The target is a type III secretion protein from Hyphomicrobiales.

Target sequence: MSIETFKSLLTAFGDGIGLPGLEPDPEGYVALGFDDLQVHLQYEADDDVVVAFCKIGTIDEDRREGILAWLLGANLFWQATRGATIAIDPVEDLVFVQQRLELERTEPARFEGWLGTFVDVADHWQGRLAAVNAGEPIDADSTPGPTAGGSDIQILV

Starting minibinder: MSEKEKKELLKEFVEMMKNEEAIESDNIKKYKGRKLYVLFVPEEFKRIIKFFVKVFNKGELLN

Predicted complex (target, then binder):
Amino acid sequence: MSIETFKSLLTAFGDGIGLPGLEPDPEGYVALGFDDLQVHLQYEADDDVVVAFCKIGTIDEDRREGILAWLLGANLFWQATRGATIAIDPVEDLVFVQQRLELERTEPARFEGWLGTFVDVADHWQGRLAAVNAGEPIDADSTPGPTAGGSDIQILV
Amino acid sequence: MSEKEKKELLKEFVEMMKNEEAIESDNIKKYKGRKLYVLFVPEEFKRIIKFFVKVFNKGELLN
Repeated sequence: MSIETFKSLLTAFGDGIGLPGLEPDPEGYVALGFDDLQVHLQYEADDDVVVAFCKIGTIDEDRREGILAWLLGANLFWQATRGATIAIDPVEDLVFVQQRLELERTEPARFEGWLGTFVDVADHWQGRLAAVNAGEPIDADSTPGPTAGGSDIQILV
Repeated sequence: MSEKEKKELLKEFVEMMKNEEAIESDNIKKYKGRKLYVLFVPEEFKRIIKFFVKVFNKGELLN
């Protein structure tokens, strides 16, 4: 039933950017590229949500402990993720950004805002992870502090 | 689905994502300073993603 809601939201998004007829496949899946980010969207009927996820990199083995702590810190109250979650597969050390959007009462502007925010978060953390993996300090621009802390980053969805 | 089957599905999903390659469509737009395009994803990859999300999105591992 609500797969049609996702179809409508995605079509409205596509219309606004010059991609007429943008829609998921019959099972509610679509993949979108935003520069080098590969954003996967899958409708899930049990909870009436769209699940978004994007692989953003890997973890440098030599600095693994510090990177893991840093990424967990970003998730604390979503202070650096604007509502998304940074996740890992610890076997292959793959890093993801993921988020669910409830479709109930979701209108086209909210869907576009959410997707844009998700992409911005994924892009930011892909860049930060790449820089840290290349040797930059882990806490250069994201060290939590009372005045720079996550309370200013709280994302309302 | 058994815990062994869930573990195998997770491994399959991770292997797919580790080897993921983007294949652009030919219709590229600009959106807020980024290239935006529909990705071509092979049918086997779509099958894995759809099944993975169906199994793991429910939070069935909380028990």

Every structure and binding outcome here is computed, and none is measured.

Binder Met17, in the first helix, lies against target Phe53 and Phe96, and its backbone hydrogen-bonds to target Lys55. Would p.Met17Leu leave the binder holding the target any differently? Yes, more weakly, by prediction. Leucine keeps those contacts, but binder Phe13 loses target Phe96 and binder Ile49 loses target His40, so the branched side chain may unsettle its neighbours. The parent sequence stays, as it does whenever a mutant fails to improve on it.

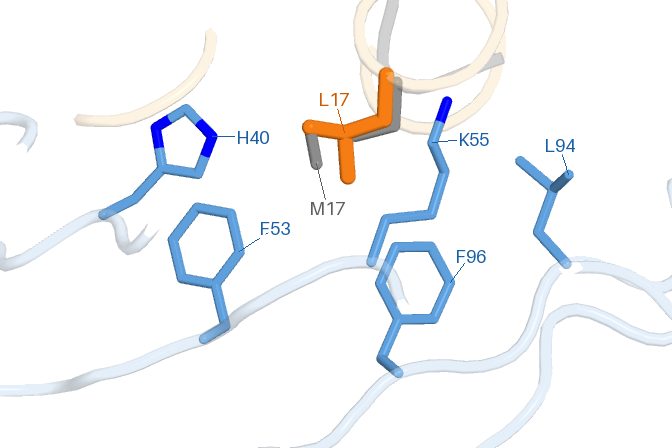
Replacement p.Met17Leu beside target Phe53, Lys55 and Phe96, with the old side chain gray, the new one orange and target residues blue. In every panel, a dashed line is a polar contact in that particular model; the text follows the consensus of the predictions, so the two can differ.

Binder Lys18 forms a salt bridge with target Glu92 and touches target Leu94. Is predicted binding up, down or flat after p.Lys18Asn? Flat. Asparagine keeps only the leucine contact, but binder Glu15 no longer sits near the like charge of target Glu92, which may offset the lost bridge.

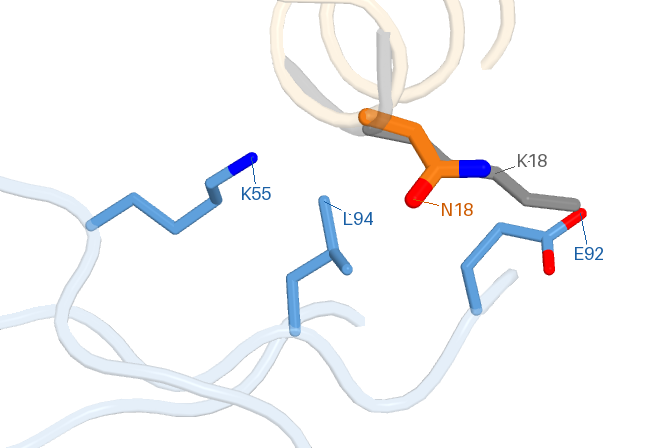
Replacement p.Lys18Asn with target Lys55, Glu92 and Leu94.

Binder Val14 touches target Asp89 and Glu92, while binder Leu36 meets target Phe13, Ile17 and Phe34. Binder Lys46 rests on target Tyr29, and binder Lys50 pairs with target Asp25 and Glu27. Is complex formation favoured or disfavoured by p.Val14Glu, p.Leu36Gln, p.Lys46Asp and p.Lys50Val together? Strongly disfavoured, in the model. Both new acids face target acids, position 50 loses its salt bridges, and Gln36 loses target Phe13. Repulsion and poorer hydrophobic contact probably combine.

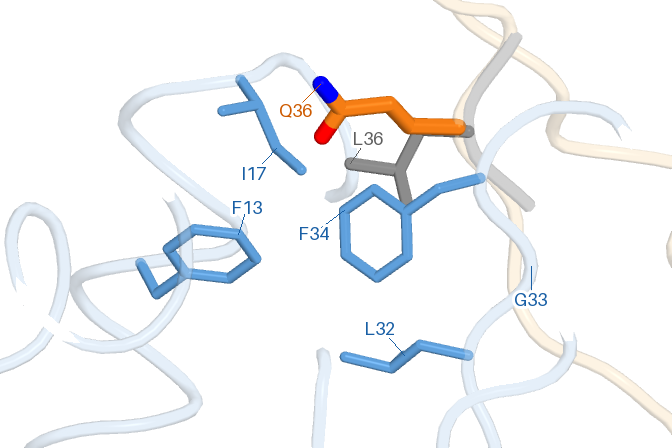
Replacement p.Leu36Gln with target Phe13, Ile17 and Phe34.

Binder Phe13, in the first helix, nestles against target Phe53 and Phe96. Would p.Phe13Ser change binding? Yes, it is predicted to be much weaker. Serine makes no lasting target contact, and is probably too small and polar to cover this aromatic patch.

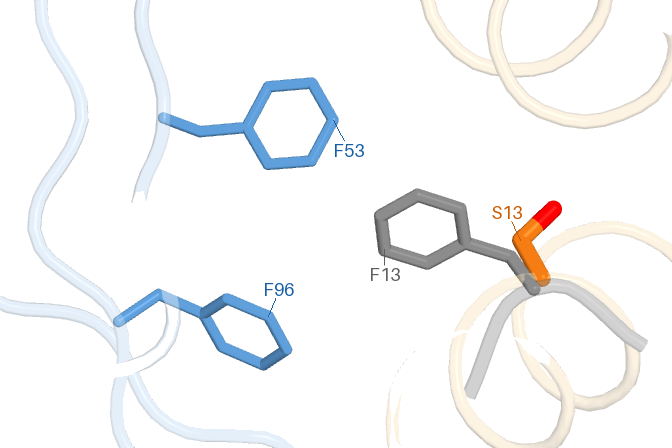
Replacement p.Phe13Ser with target Phe53 and Phe96.

In the binder's second strand, Arg34 pairs with target Asp120 and Asp123, and binder Tyr37 contacts target Gly33 and Asp35. Binder Lys50 bridges to target Asp25 and Glu27, and binder Lys58 to target Asp46. Does predicted binding go up, go down or stay flat after p.Arg34Asp, p.Tyr37Gly, p.Lys50Met and p.Lys58Gly? Far down. All those salt bridges vanish, and Gly37 keeps only its backbone bond to target Gly33. Stripping positive charge from opposite an acidic surface is a likely cause, although other binder lysines form new bridges.

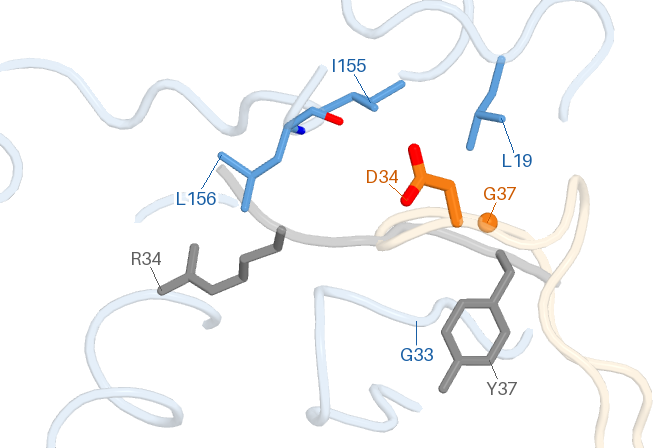
Replacements p.Arg34Asp and p.Tyr37Gly, the old binder overlaid on the new pose, with target Leu19, Gly33, Ile155 and Leu156.

Binder loop residues Ala22 and Asn27 respectively graze target Gln38 and touch target Leu19. Binder Leu39 pairs backbones with target Ala31, and binder Lys50 holds its salt bridges. Do p.Ala22His, p.Asn27Glu, p.Leu39Met and p.Lys50Met favour or disfavour the complex? Neither, by prediction. Positions 27 and 39 keep their contacts. Met50 loses the bridges, but His22 hydrogen-bonds to target Gln38 and binder Lys46 picks up target Asp25, perhaps compensating.

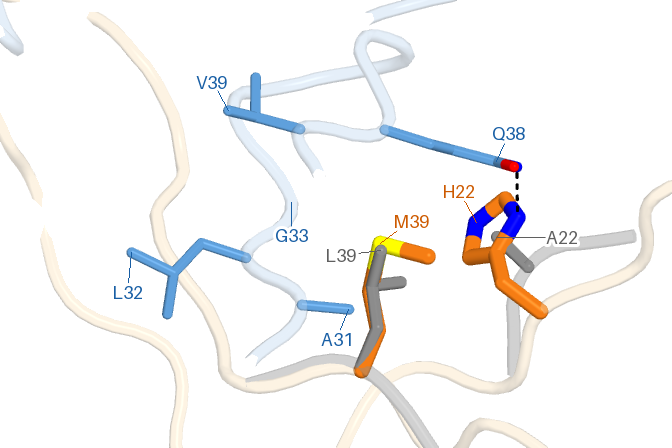
Replacements p.Leu39Met and p.Ala22His with target Ala31, Leu32, Gly33 and Gln38.

Binder Val41, in the loop after the second strand, touches target Tyr29. Would p.Val41Pro make the binder bind any differently? Yes, more strongly in the model, and this mutant becomes the parent sequence. Proline reaches both target Tyr29 and Ala31. Its ring restricts the backbone, which may also steady the loop in a suitable shape.

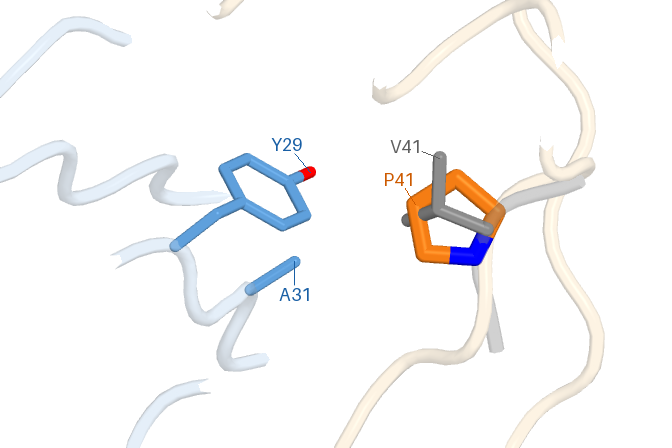
Replacement p.Val41Pro with target Tyr29 and Ala31.

Along the binder's second strand, Arg34 holds its salt bridges, Leu36 sits among hydrophobic target residues, and Tyr37 and Leu39 lie against target Gly33. Is computed binding up, down or flat after p.Arg34Gln, p.Leu36Ile, p.Tyr37Gln and p.Leu39Lys? Down. Backbone pairing survives, but the bridges go, Ile36 misses target Phe13, and Gln37 loses the tyrosine's side-chain contacts. Strand pairing seems to need support from the side chains.

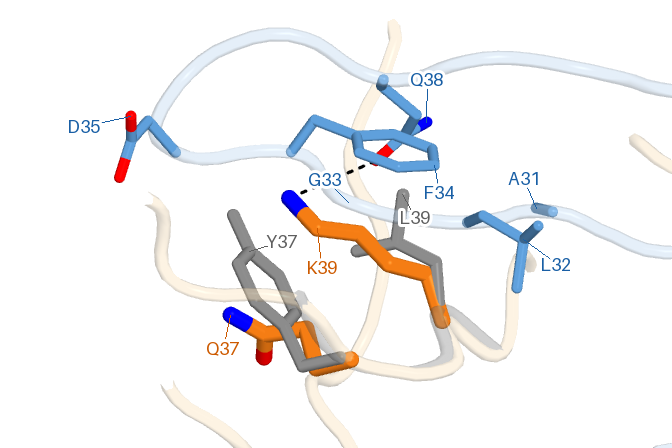
Replacements p.Leu39Lys and p.Tyr37Gln with target Ala31, Gly33, Asp35 and Gln38.

Binder Val14 touches target Asp89, Glu92 and Leu94, and binder Val53 meets target Gln42, Glu44 and Val51. Binder Asn57 hydrogen-bonds to target Arg100, while binder Phe45 has no regular partner. Is the complex favoured or disfavoured by p.Val14Gly, p.Phe45Tyr, p.Val53Gly and p.Asn57Ser? Disfavoured, the model says. The glycines and serine only skim the target, and Tyr45 stays unengaged. Smaller side chains probably cover less surface, and glycine may loosen both helices.

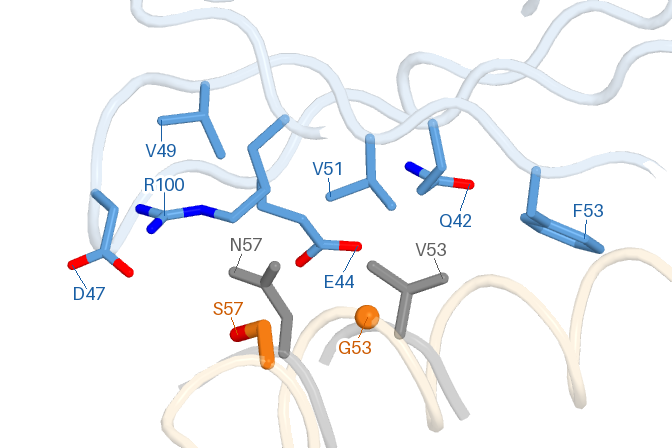
Replacements p.Asn57Ser and p.Val53Gly with target Gln42, Glu44, Val51 and Arg100.

Binder Glu3, early in the first helix, makes no consistent target contact. Would p.Glu3Lys alter binding? No, the prediction is essentially unchanged. Lysine finds no partner either, suggesting that positive charge does little away from the interface.

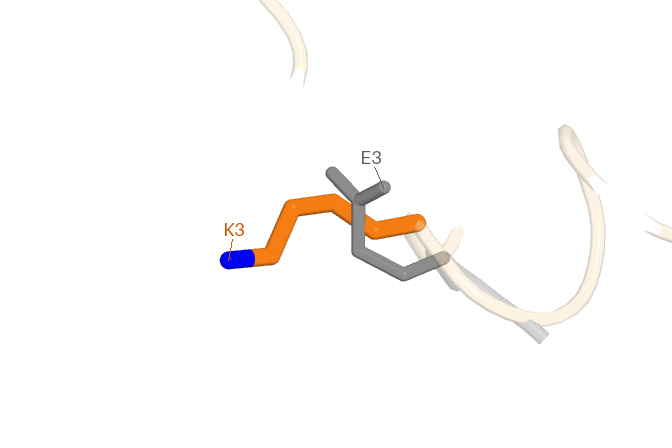
Replacement p.Glu3Lys, with no target residue near enough to draw.

Binder Val38, in the second strand, only brushes target Leu19, Leu22, Ala31 and Leu32. Is expected binding up, down or flat after p.Val38Met? Flat. The longer methionine settles against target Leu22, apparently too small a gain to matter.

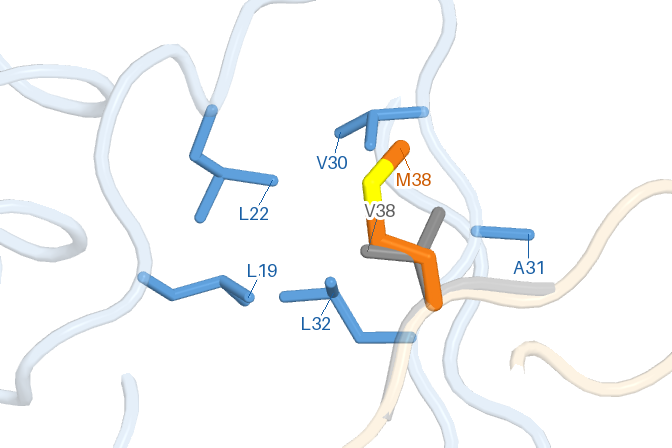
Replacement p.Val38Met with target Leu19, Leu22 and Leu32.

Binder Phe13 and Ile49 both touch target Phe53, binder Arg34 pairs with target Asp120 and Asp123, and binder Lys35 bonds through its backbone to target Asp35. Do p.Phe13Glu, p.Arg34Gly, p.Lys35Leu and p.Ile49Leu favour or disfavour the complex? They strongly disfavour it, by prediction. No reliable bound arrangement emerges, so new contacts cannot explain this, though losing the ring at position 13 is already costly with serine alone.

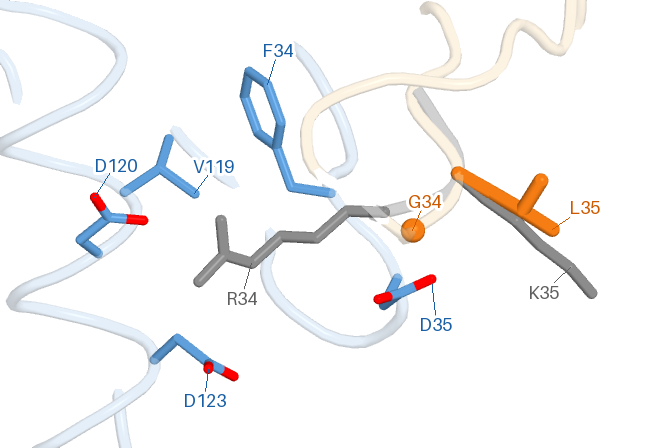
Replacements p.Arg34Gly and p.Lys35Leu with target Asp35, Asp120 and Asp123.

Binder Tyr31, in the first strand, lies against target Phe13, Ile17 and Phe34 and hydrogen-bonds to target Glu112. Binder Ala22, Pro41 and Val53 sit by target Gln38, Tyr29 and Val51 respectively. Would p.Ala22Val, p.Tyr31Val, p.Pro41Lys and p.Val53Met change binding? Yes, modelled binding is far weaker. Val31 retains only target Ile17, while Val22 changes little and Lys41 and Met53 each find a new partner. Losing the aromatic ring and the helpful proline may outweigh those gains.

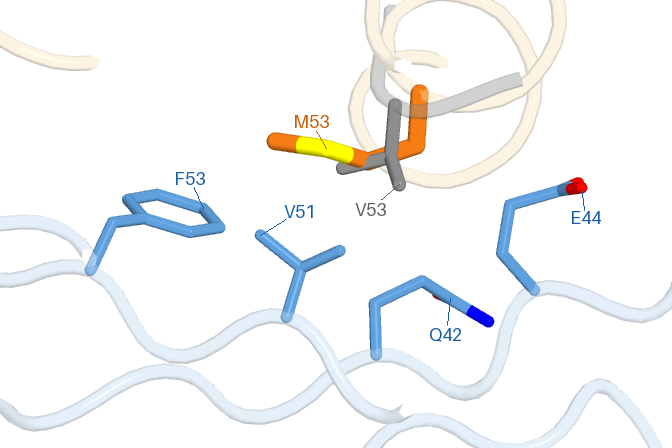
Replacement p.Val53Met with target Gln42, Glu44, Val51 and Phe53.

Binder Lys35, Tyr37 and Leu39 pair backbones with target Asp35, Gly33 and Ala31, and binder Asn57 contacts target Glu44 and Arg100. Is predicted binding up, down or flat after p.Lys35Leu, p.Tyr37Trp, p.Leu39Met and p.Asn57Pro? Sharply down. The pairing holds, but Trp37 lacks tyrosine's hydrogen bond to target Asp35, and Pro57 loses its hold on the target. These losses may contribute, but do not clearly explain so large a drop.

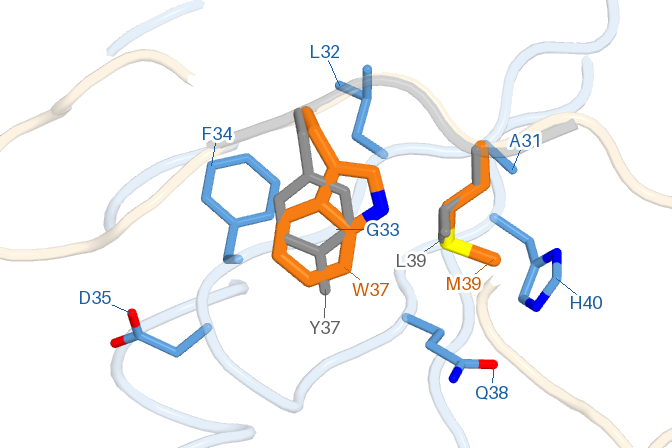
Replacements p.Leu39Met and p.Tyr37Trp with target Ala31, Gly33 and Asp35.

Binder Met17 and Leu36 each cover target phenylalanines, binder Arg34 bridges to target aspartates, and binder Val38 makes only glancing contact. Is complex formation favoured or disfavoured by p.Met17Val, p.Arg34Gln, p.Leu36Glu and p.Val38Thr? Heavily disfavoured, in the model. The binder cannot be placed with confidence, so the cause is uncertain. An acid facing a hydrophobic patch, plus a missing positive charge, is a plausible guess.

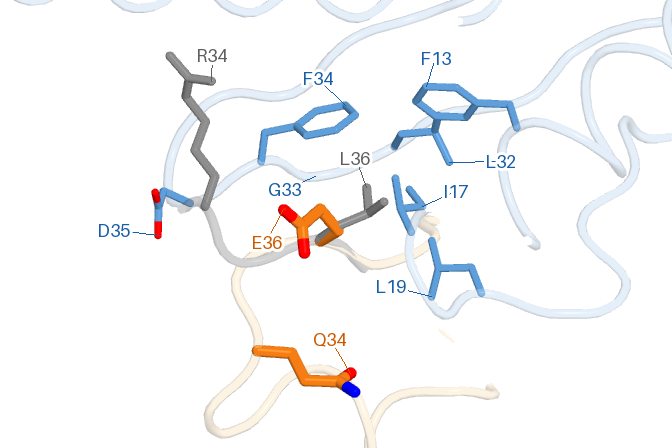
Replacements p.Leu36Glu and p.Arg34Gln with target Phe13, Ile17, Phe34 and Asp35.

Binder Asn19 and Glu60 have no regular partners. Binder Tyr31 hydrogen-bonds to target Glu112, and binder Asn57, just past the second helix, to target Arg100. Would p.Asn19Ala, p.Tyr31Phe, p.Asn57Tyr and p.Glu60Lys change binding? Yes, it is predicted to be stronger, and all four join Pro41 in the parent sequence. Tyr57 spreads over target Glu44, Val49 and Val51 and hydrogen-bonds to target Asp47 and Arg100. Phe31 gives up its hydrogen bond but stays against target Phe13 and Phe34. Binder Lys60 grazes target Asp47, and binder Ala19 remains unengaged. The tyrosine's reach is a plausible reason, but no replacement is tested alone.

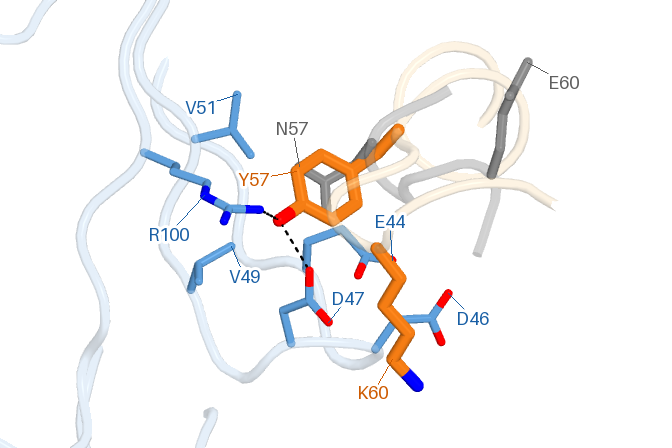
Replacements p.Asn57Tyr and p.Glu60Lys with target Glu44, Asp47, Val49, Val51 and Arg100.

Binder Met17 now touches target His40, Phe53 and Phe96, and binder Lys29 meets target Gly18 and Leu19. Binder Tyr37 and Pro41 lie along the target's pairing strand. Is computed binding up, down or flat after p.Met17Asp, p.Lys29Pro, p.Tyr37Asn and p.Pro41Tyr? Far down. Asp17 disengages, Pro29 hardly reaches the target, Asn37 keeps only backbone pairing, and Tyr41 trades target Tyr29 for target His40 and Gln38. Lost hydrophobic contact probably matters, and proline may distort the binder's first strand.

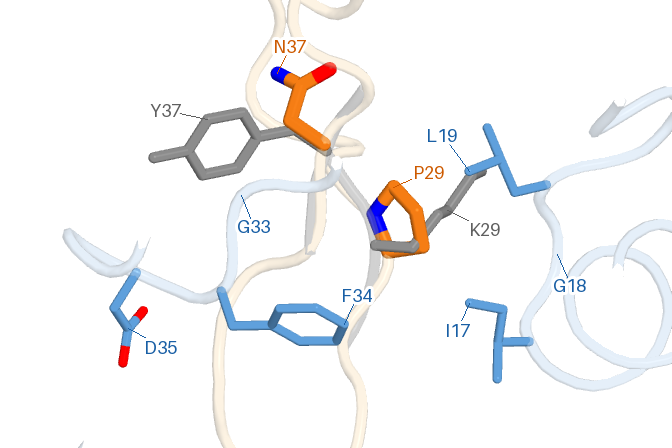
Replacements p.Tyr37Asn and p.Lys29Pro with target Gly18, Leu19, Gly33 and Asp35.

Binder Met17 covers its aromatic patch, binder Glu20 pairs with target Lys55, and binder Arg34 and Lys35 engage target aspartates. Do p.Met17Asp, p.Glu20Asn, p.Arg34Lys and p.Lys35Arg favour or disfavour the complex? They disfavour it, by prediction. The new Lys34 and Arg35 preserve the salt bridges and backbone bonds. Asp17 takes over the bridge to target Lys55 from position 20 but leaves the aromatic rings, which is probably the greater cost.

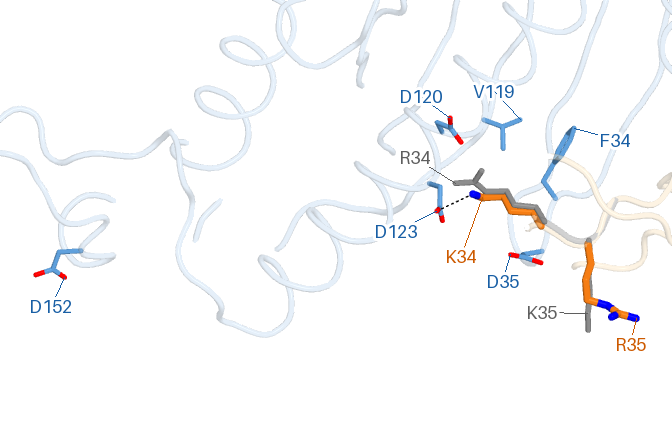
Replacements p.Arg34Lys and p.Lys35Arg with target Asp35, Asp120 and Asp123.

Binder Phe13 touches target Phe53 and Phe96, binder Phe31 touches target Phe13 and Phe34, and binder Lys30 and Val38 make only faint contact. Would p.Phe13Tyr, p.Lys30Glu, p.Phe31His and p.Val38Ser alter binding? Yes, it is expected to be much weaker. Tyr13 keeps its partners, while Glu30 and Ser38 offer little contact. His31 meets target Ile17 and hydrogen-bonds to target Glu112 but leaves both phenylalanines. More polar rings may suit these hydrophobic patches poorly.

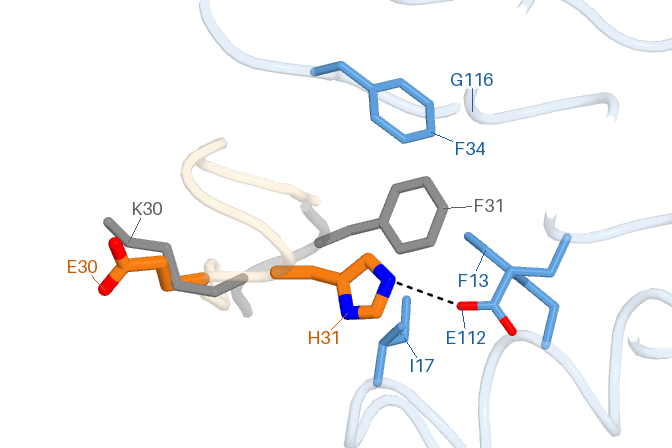
Replacements p.Phe31His and p.Lys30Glu with target Phe13, Ile17, Phe34 and Glu112.

The best design by prediction carries p.Asn19Ala, p.Tyr31Phe, p.Val41Pro, p.Asn57Tyr and p.Glu60Lys.

Final sequence: MSEKEKKELLKEFVEMMKAEEAIESDNIKKFKGRKLYVLFPPEEFKRIIKFFVKVFYKGKLLN

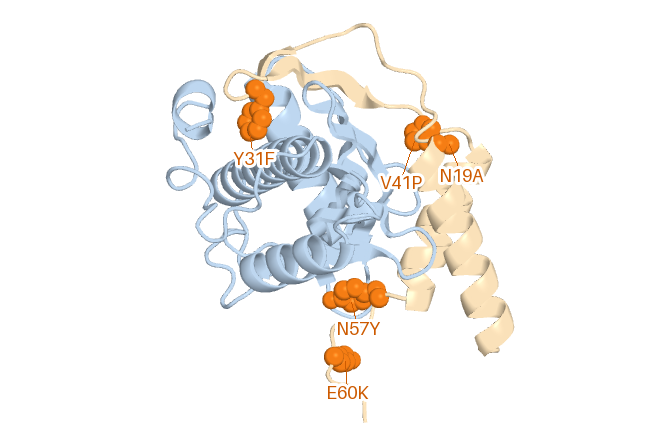
The whole final complex, with the target pale blue, the binder pale orange and side chains that differ from the start as orange spheres.

The predictions favour a binder that covers the target's hydrophobic patches while pairing a strand with target Ala31, Gly33 and Asp35. Single replacements give the clearest evidence: binder Phe13 and Met17 suit target Phe53 and Phe96, and binder Pro41 suits target Tyr29 and Ala31.

Combined replacements suggest the rest, less firmly. They favour a largely nonpolar aromatic ring at binder position 31 and leucine at 36, both against target Phe13 and Phe34. They also favour a positive side chain at 34 for target Asp120 and Asp123, tyrosine at 37 along the paired strand, and tyrosine at 57 reaching target Asp47 and Arg100. Binder positions 3, 18 and 38 each tolerate the single replacement tried.

The predictions discourage small or charged side chains on the aromatic patches, acids facing target acids, and glycine at helix positions that touch the target. Intact backbone pairing does not appear to make up for lost side-chain contacts.